User: Which surface of Immunity protein 26 from Paenibacillus does this minibinder cover?

Target: MPKKKIESQMGDIFSIAIDDEKFCYGQIVGMDTIVIYDIVVNEGQSIEDITSSSIMFLVHTTDAYIEDGKWHLLGNAPVSENIEFPQYKTYTLDGYVIINHNSNKLRKENKVEETSLTGKKSYTPNVVEEAVKSKFIRNEETPFTQRFLYTK

Starting binder: NSEEEREKLLDKLMDILFMIIEEYPDKRIRNYIVREFEKAIEDPEILEKLRKMSEEERLEFFRKRFGLQ

Here is the predicted structure of the unmutated complex.
């Protein structure tokens, strides 16, 4: 029998070690989509305290680090219905369309004014780690970390 | 020139990675691809070679590196 592998699930809560002493926390909130909560501690935190924190980042990434244990799985909690997920535009054979965070087609681009939407962009987990370190440890406000800021 | 140009390069390489990943729904393969990509971009010599390549050469480089068809 092959060994059972960790399979990530919607709502999974995980920690990221950002230096030798400090952790931050995230949650799977959609397909290839996580949030990073605005909380950094040097001790463990309850899932309730984590999910009650404000959201700092919303980012598209793979679950590779969760599944291989580089990001430590803590448990699971319901995904808040109050998360305002961004929408994106993308090019298809039929022209530009608007998609949601799961890449589901919502509508055709109705007018030029919706060009303020950007394309959906995904990042590897190591980039997410650099972003949280930049923000939480180095207190940097760069164009790089601004890409991930949750705008609500 | 330096940090901004590096970020622009990494941004383009990220797009190539996710084009490749879409071809492989198996999560084990995706996780392998992600880790091999990360190793490549963390190596300054490899990153410098990628900087000089065209987008087609970059795509071929990664497909060859991943050992996938």
């Amino acid at each position: 029998m092959p060994k059972k592998k960790i399979e990530s699930q919607m709502g999974d809560i995980f920690s990221i070690a950002i230096d030798d002493e400090k952790f931050c926390y995230g949650q799977i909130v959609g397909m290839d989509t996580i949030v990073i909560y605005d909380i950094v501690v040097n001790e463990g935190q309850s899932i309730e305290d984590i999910t009650s924190s404000s959201i700092m980042f919303l980012v598209h990434t793979t679950d590779a680090y969760i599944e291989d244990g580089k990001w430590h799985l803590l448990g699971n909690a319901p995904v808040s219905e109050n998360i305002e997920f961004p929408q994106y535009k993308t090019y298809t054979l039929d022209g530009y369309v608007i998609i949601n965070h799961n890449s589901n087609k919502l509508r055709k681009e109705n007018k030029v004014e919706e060009t303020s939407l950007t394309g959906k962009k995904s990042y590897t987990p190591n980039v997410v780690e650099e972003a949280v370190k930049s923000k939480f440890i180095r207190n940097e406000e760069t164009p790089f970390t601004q890409r991930f800021l949750y705008t609500k | 020139n330096s940090e901004e140009e590096r970020e622009k390069l990494l941004d383009k390489l990220m797009d190539i990675l996710f084009m490749i990943i879409e071809e492989y729904p198996d999560k084990r393969i995706r996780n392998y691809i992600v880790r091999e990509f990360e190793k490549a971009i963390e190596d300054p010599e490899i990153l410098e070679k990628l900087r000089k390549m065209s987008e087609e050469e970059r795509l071929e480089f990664f497909r060859k590196r991943f050992g996938l068809q």

Advisor: Binder helix 1 lies along the target's K121 to V127 stretch and reaches R147. Helix 2 covers the target's T62 to D68, T124 and N126, and comes near K5. Every structure and outcome here is computed, not measured.

User: Rate R28H: helps, hurts, or neutral?

Advisor: It helps predicted binding greatly and becomes the running best. The arginine in binder helix 2 sits near the target's K5, positive against positive. Histidine instead packs against K5 and hydrogen-bonds to target E67. Being mostly neutral, it probably replaces a repulsion with useful contact.

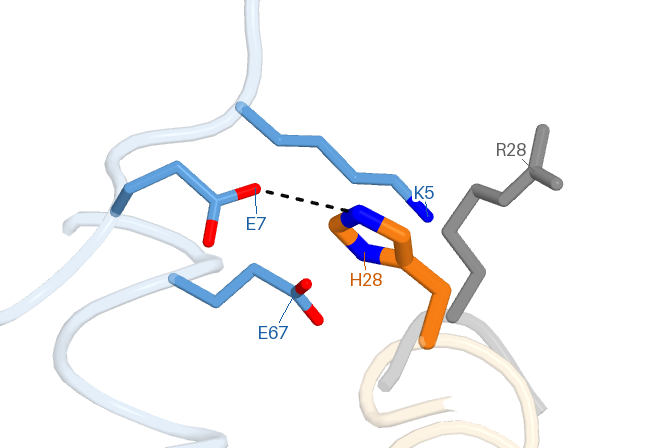
R28H beside target K5, E7 and E67, with the old side chain gray, the new one orange and target residues blue. These views use one predicted model apiece and draw its polar contacts as dashes; only those that persist from model to model count as bonds in the text.

User: If the D15Y/F18L/R35G variant were made, would it lose grip on the target?

Advisor: Yes, its predicted grip loosens sharply, with no reliable pose. In the running best, binder D15 pairs with target K121, F18 rests on target T62, S122 and Y123, and R35 pairs with target E67 and D68. The swaps remove both charges and an aromatic ring, and glycine may also weaken helix 2.

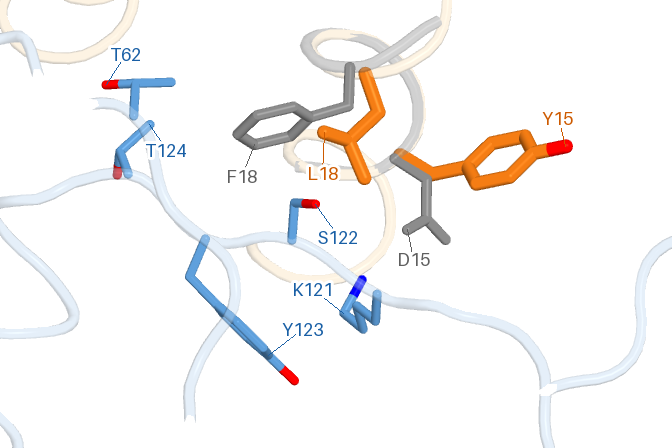
F18L and D15Y overlaid on the earlier pose, near target T62, K121, S122 and Y123.

User: Does M14Q/H28N/V34Y cost us anything in binding?

Advisor: Yes, much predicted binding is lost. Binder Q14 trades packing on target T124 for a hydrogen bond to its backbone, while N28 gives up histidine's contacts. The bulkier binder Y34 adds target S122 to valine's T62 and T124, but binder F18 shifts off T62 and Y123. Crowding, the lost histidine, or both may be responsible.

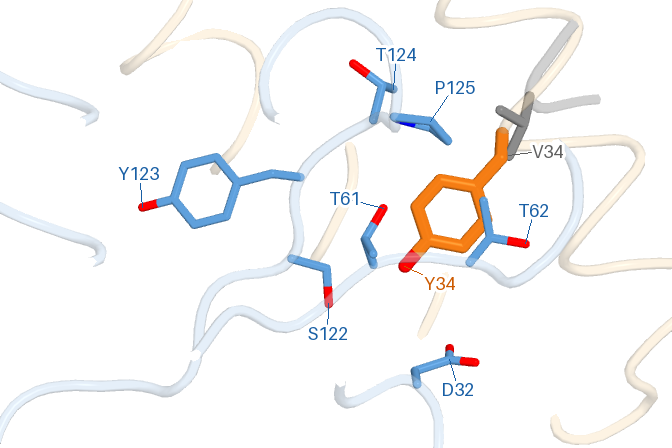
V34Y among target T62, S122, Y123 and T124.

User: Is R35I/F37H/E38Q going to bind worse?

Advisor: Yes, far worse in the prediction, which finds no dependable placement. These helix 2 swaps remove binder R35's salt bridges, put a polar ring where F37 meets target T124, and neutralize E38, which hydrogen-bonds to target Y65 and the N126 backbone. Their effects can't be separated.

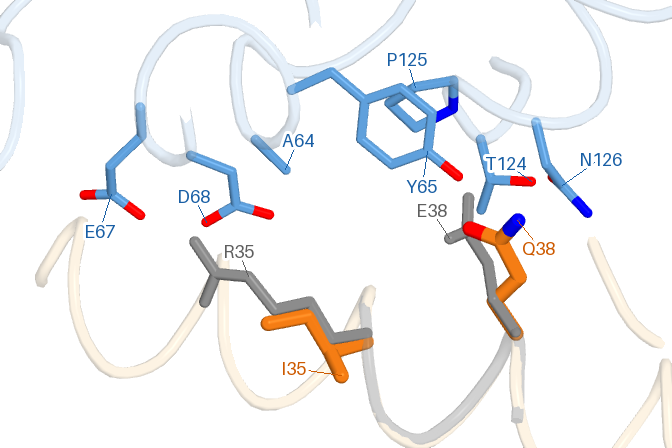
E38Q and R35I overlaid on the earlier pose, near target Y65, E67, D68 and N126.

User: How would you rate K27R/V34H?

Advisor: It hurts predicted binding. Binder R27 keeps lysine's salt bridge to target D63 and adds target E7 and the S8 backbone. Binder H34 keeps valine's contacts and hydrogen-bonds to target S122. However, binder M14 leaves T124 and F18 leaves T62 and Y123. As with tyrosine, a ring at 34 may displace its neighbors.

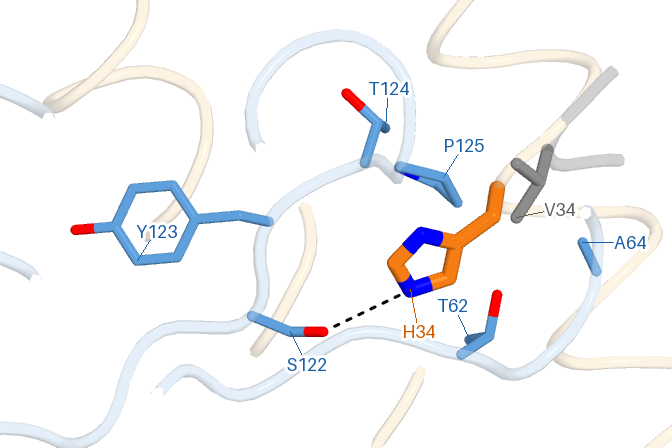
V34H beside target T62, S122 and T124.

User: Would the K49R variant lose its grip?

Advisor: No, its modelled grip stays about the same. Neither side chain at this helix 3 position touches the target steadily. The running best remains R28H.

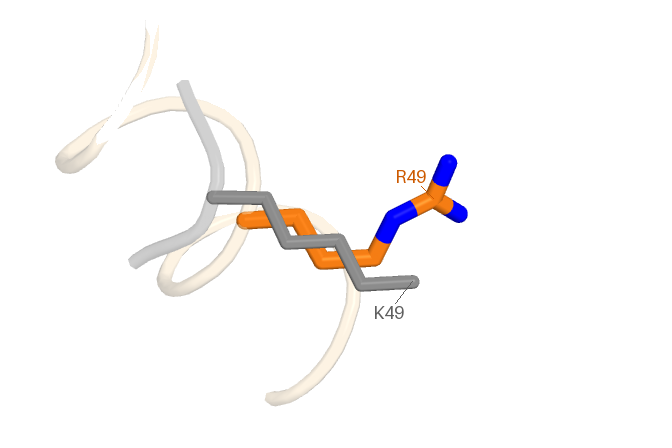
K49R, with no target residue close enough to draw.

User: Is there a binding cost to D11R/N31L/E38A?

Advisor: Yes, a large predicted cost, and the pose becomes uncertain. Binder D11 pairs with target K121 and R147, so arginine would probably be repelled there. Leucine can't make binder N31's hydrogen bonds to target D63 and E67, nor can alanine replace E38's.

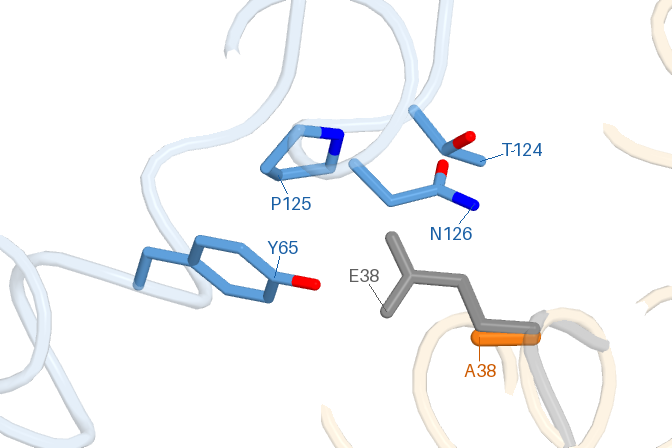
E38A overlaid on the earlier pose, near target Y65, T124 and N126.

User: Will E38R alone bind worse?

Advisor: Yes, it is predicted to be far worse. Arginine still hydrogen-bonds to target Y65 and N126, but loses the bond to the N126 backbone and the packing on Y65 and T124. A backbone NH needs an acceptor, which glutamate supplies and arginine doesn't. This lone swap suggests that the particular fit of binder E38 matters.

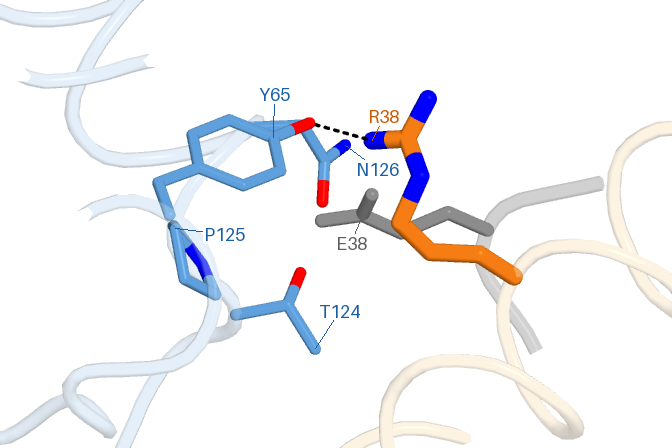
E38R beside target Y65, T124 and N126.

User: Does F18M/E38K help, hurt, or do neither?

Advisor: It hurts predicted binding badly, leaving no trustworthy pose. Lysine at binder 38 can't accept hydrogen bonds either, and flexible methionine at 18 may cover target T62, S122 and Y123 less well than a flat ring.

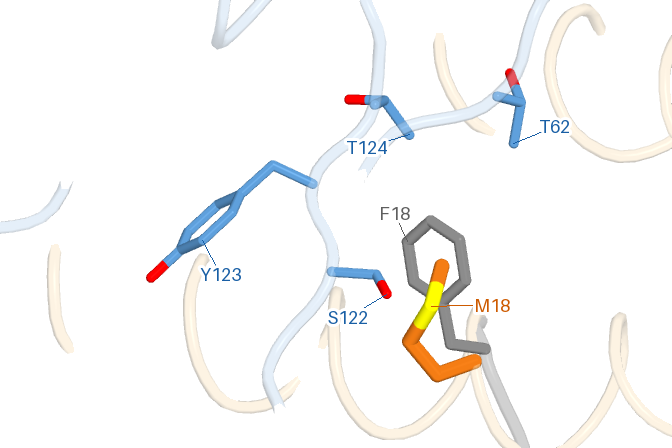
F18M overlaid on the earlier pose, near target T62, S122 and Y123.

User: If F37W/E38D were made, would its grip loosen?

Advisor: Yes, considerably, according to the prediction. Binder W37 rests on target T124 as phenylalanine does. Binder D38 keeps its charge and the hydrogen bond to target Y65, but loses N126 and its packing. Aspartate is probably too short, though tryptophan may share the blame.

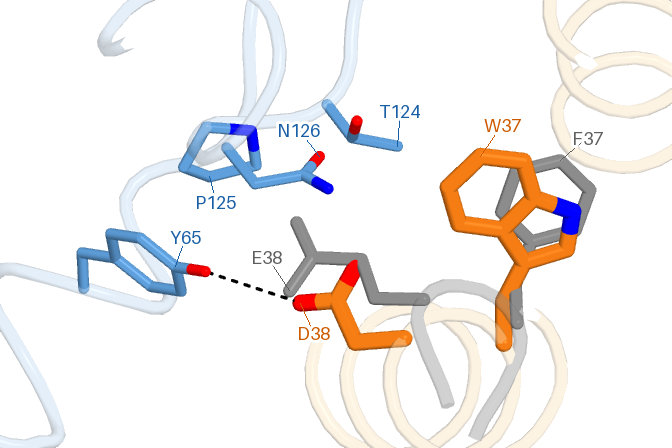
E38D and F37W beside target Y65, T124 and N126.

User: Does R30L/N31Q/F37H cost any binding?

Advisor: Yes, predicted binding falls steeply, and no pose is convincing. Binder R30 only grazes target D32. Glutamine's extra length may upset binder N31's hydrogen bonds to target D63 and E67, while H37 makes the contact with target T124 more polar.

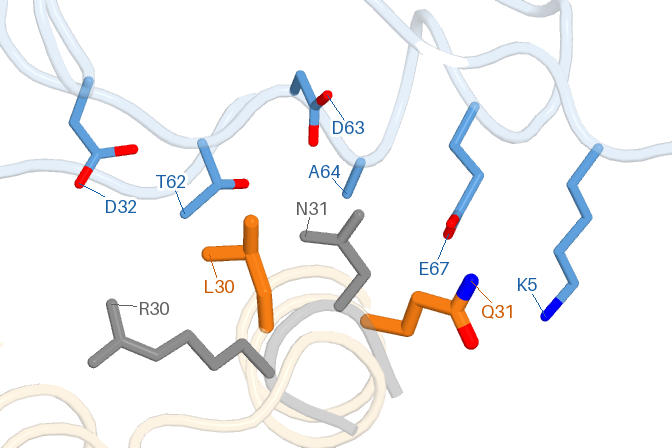
N31Q and R30L overlaid on the earlier pose, near target D32, D63, A64 and E67.

User: Is E7A/M14H going to bind worse?

Advisor: No, it is predicted to bind better, and both helix 1 swaps join the running best. Binder E7 has no steady contact, whereas alanine nestles against target P143 and F144, and binder E3 and L10 also settle on that patch. Binder H14 keeps methionine's packing on target Y123 and T124 and adds hydrogen bonds to T124, including its backbone. A small nonpolar group and a polar ring plausibly suit these spots, but neither earns the credit alone.

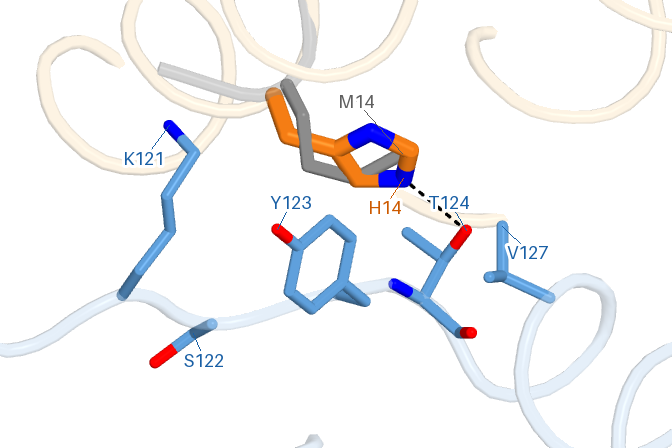
M14H beside target Y123, T124 and V127.

User: What's your rating of K27R/I41T/Q69E?

Advisor: It helps predicted binding, and all three swaps carry forward. Binder K27 pairs with target D63 and E67; arginine's broad charged tip holds both and adds target E7. Binder I41 only brushes target N126, and T41 has no steady contact, nor does either residue at loop position 69. Arginine is the likeliest contributor, though it isn't isolated and also appears in the weaker K27R/V34H design.

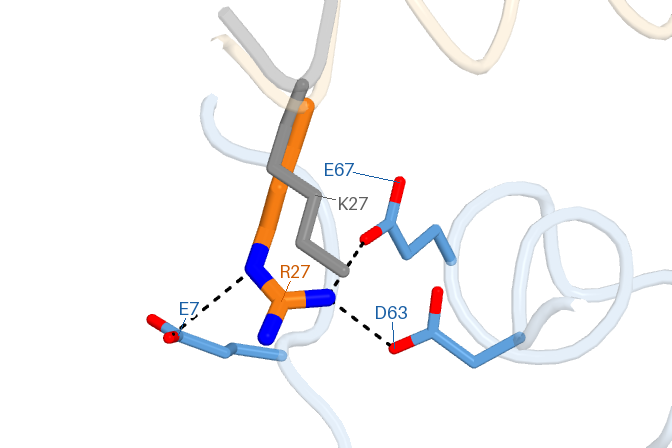
K27R among target E7, D63 and E67.

User: Would an E4F/N31Y variant lose grip?

Advisor: Yes, its computed grip loosens greatly. Binder E4 now forms a salt bridge with target R147, and phenylalanine offers nothing in its place. Binder N31 touches target A64 and hydrogen-bonds to D68; tyrosine bonds to D63 instead and spreads over D63, A64 and E67. Binder H14 also loses its packing on target T124, so the larger ring may shift the helices.

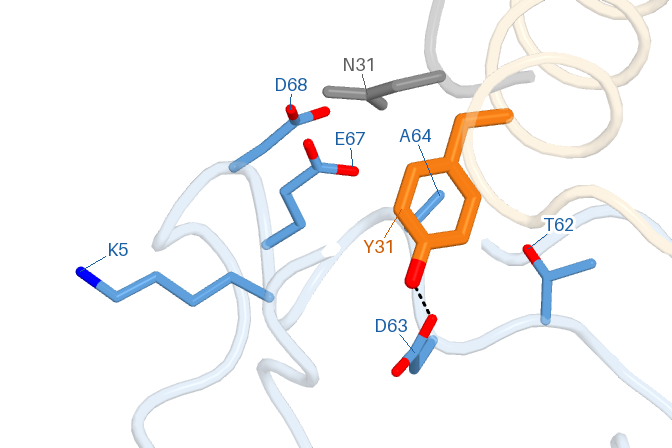
N31Y beside target D63, A64, E67 and D68.

User: Do we lose any binding with L10Q/D15V/F37T?

Advisor: Yes, the predicted loss is large. Polar Q10 on the binder gives up leucine's contact with target F144, and binder E3 and A7 leave that patch too. Binder V15 still touches target K121 but can't form a salt bridge. Binder T37 still meets target T124, with a smaller side chain. The losses along helix 1 may explain much of it.

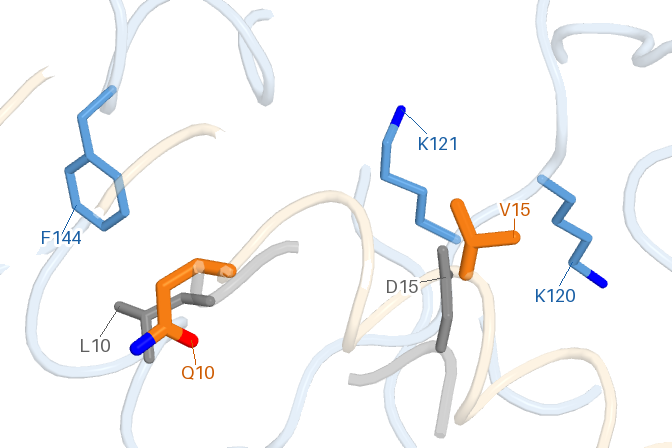
D15V and L10Q near target K120, K121 and F144.

User: Will N31L/F37I bind worse?

Advisor: Yes, much worse in the model. Binder L31 stays on target A64 but can't hydrogen-bond to D68, and I37 stays on target T124. Binder F18 slips off target T62 and Y123. Leucine probably suits this acidic stretch poorly, though the lost ring at 37 may also matter.

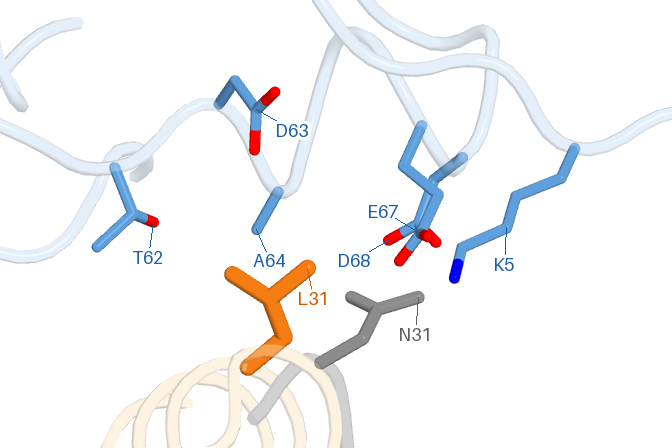
N31L beside target D63, A64, E67 and D68.

User: Rate D11K/D15S/R30F.

Advisor: It hurts predicted binding severely, and the model can't place the binder reliably. Binder D11 hydrogen-bonds to target Y123 and pairs with R147, while D15 pairs with target K121. Reversing one charge and removing the other probably spoils the match to this basic surface. Binder R30 has no steady contact to lose.

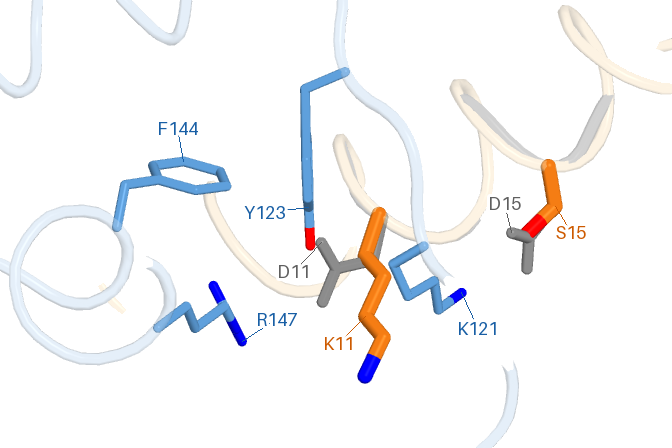
D11K and D15S overlaid on the earlier pose, near target K121, Y123 and R147.

User: Which design is best overall, and what does this target want?

Advisor: The best carries E7A/M14H/K27R/R28H/I41T/Q69E, with a confidently modelled interface and far better predicted binding than the start.

Final binder: NSEEERAKLLDKLHDILFMIIEEYPDRHIRNYIVREFEKATEDPEILEKLRKMSEEERLEFFRKRFGLE

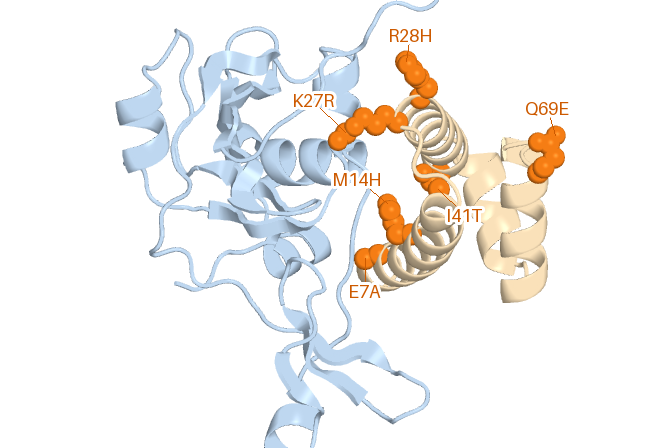
The final complex, with the target pale blue, the binder pale orange and the changed side chains as orange spheres.

On binder helix 1, the predictions favor acids at 4, 11 and 15 facing target R147 and K121. They also favor small A7 and nonpolar L10 at the target's P143/F144 patch, a hydrogen-bonding histidine at 14 by T124, and aromatic F18 on T62, S122 and Y123.

On helix 2, they favor arginines at 27 and 35 for the target's acids, histidine at 28 beside K5, small polar N31, compact V34 and F37 on T124, and glutamate at 38 for Y65 and N126.

The firmest lessons come from single swaps: avoid arginine at binder 28 and 38. Combined swaps also argue against positive charge at 11, losing the acid at 15, rings at 34, and replacing N31, F37 or E38.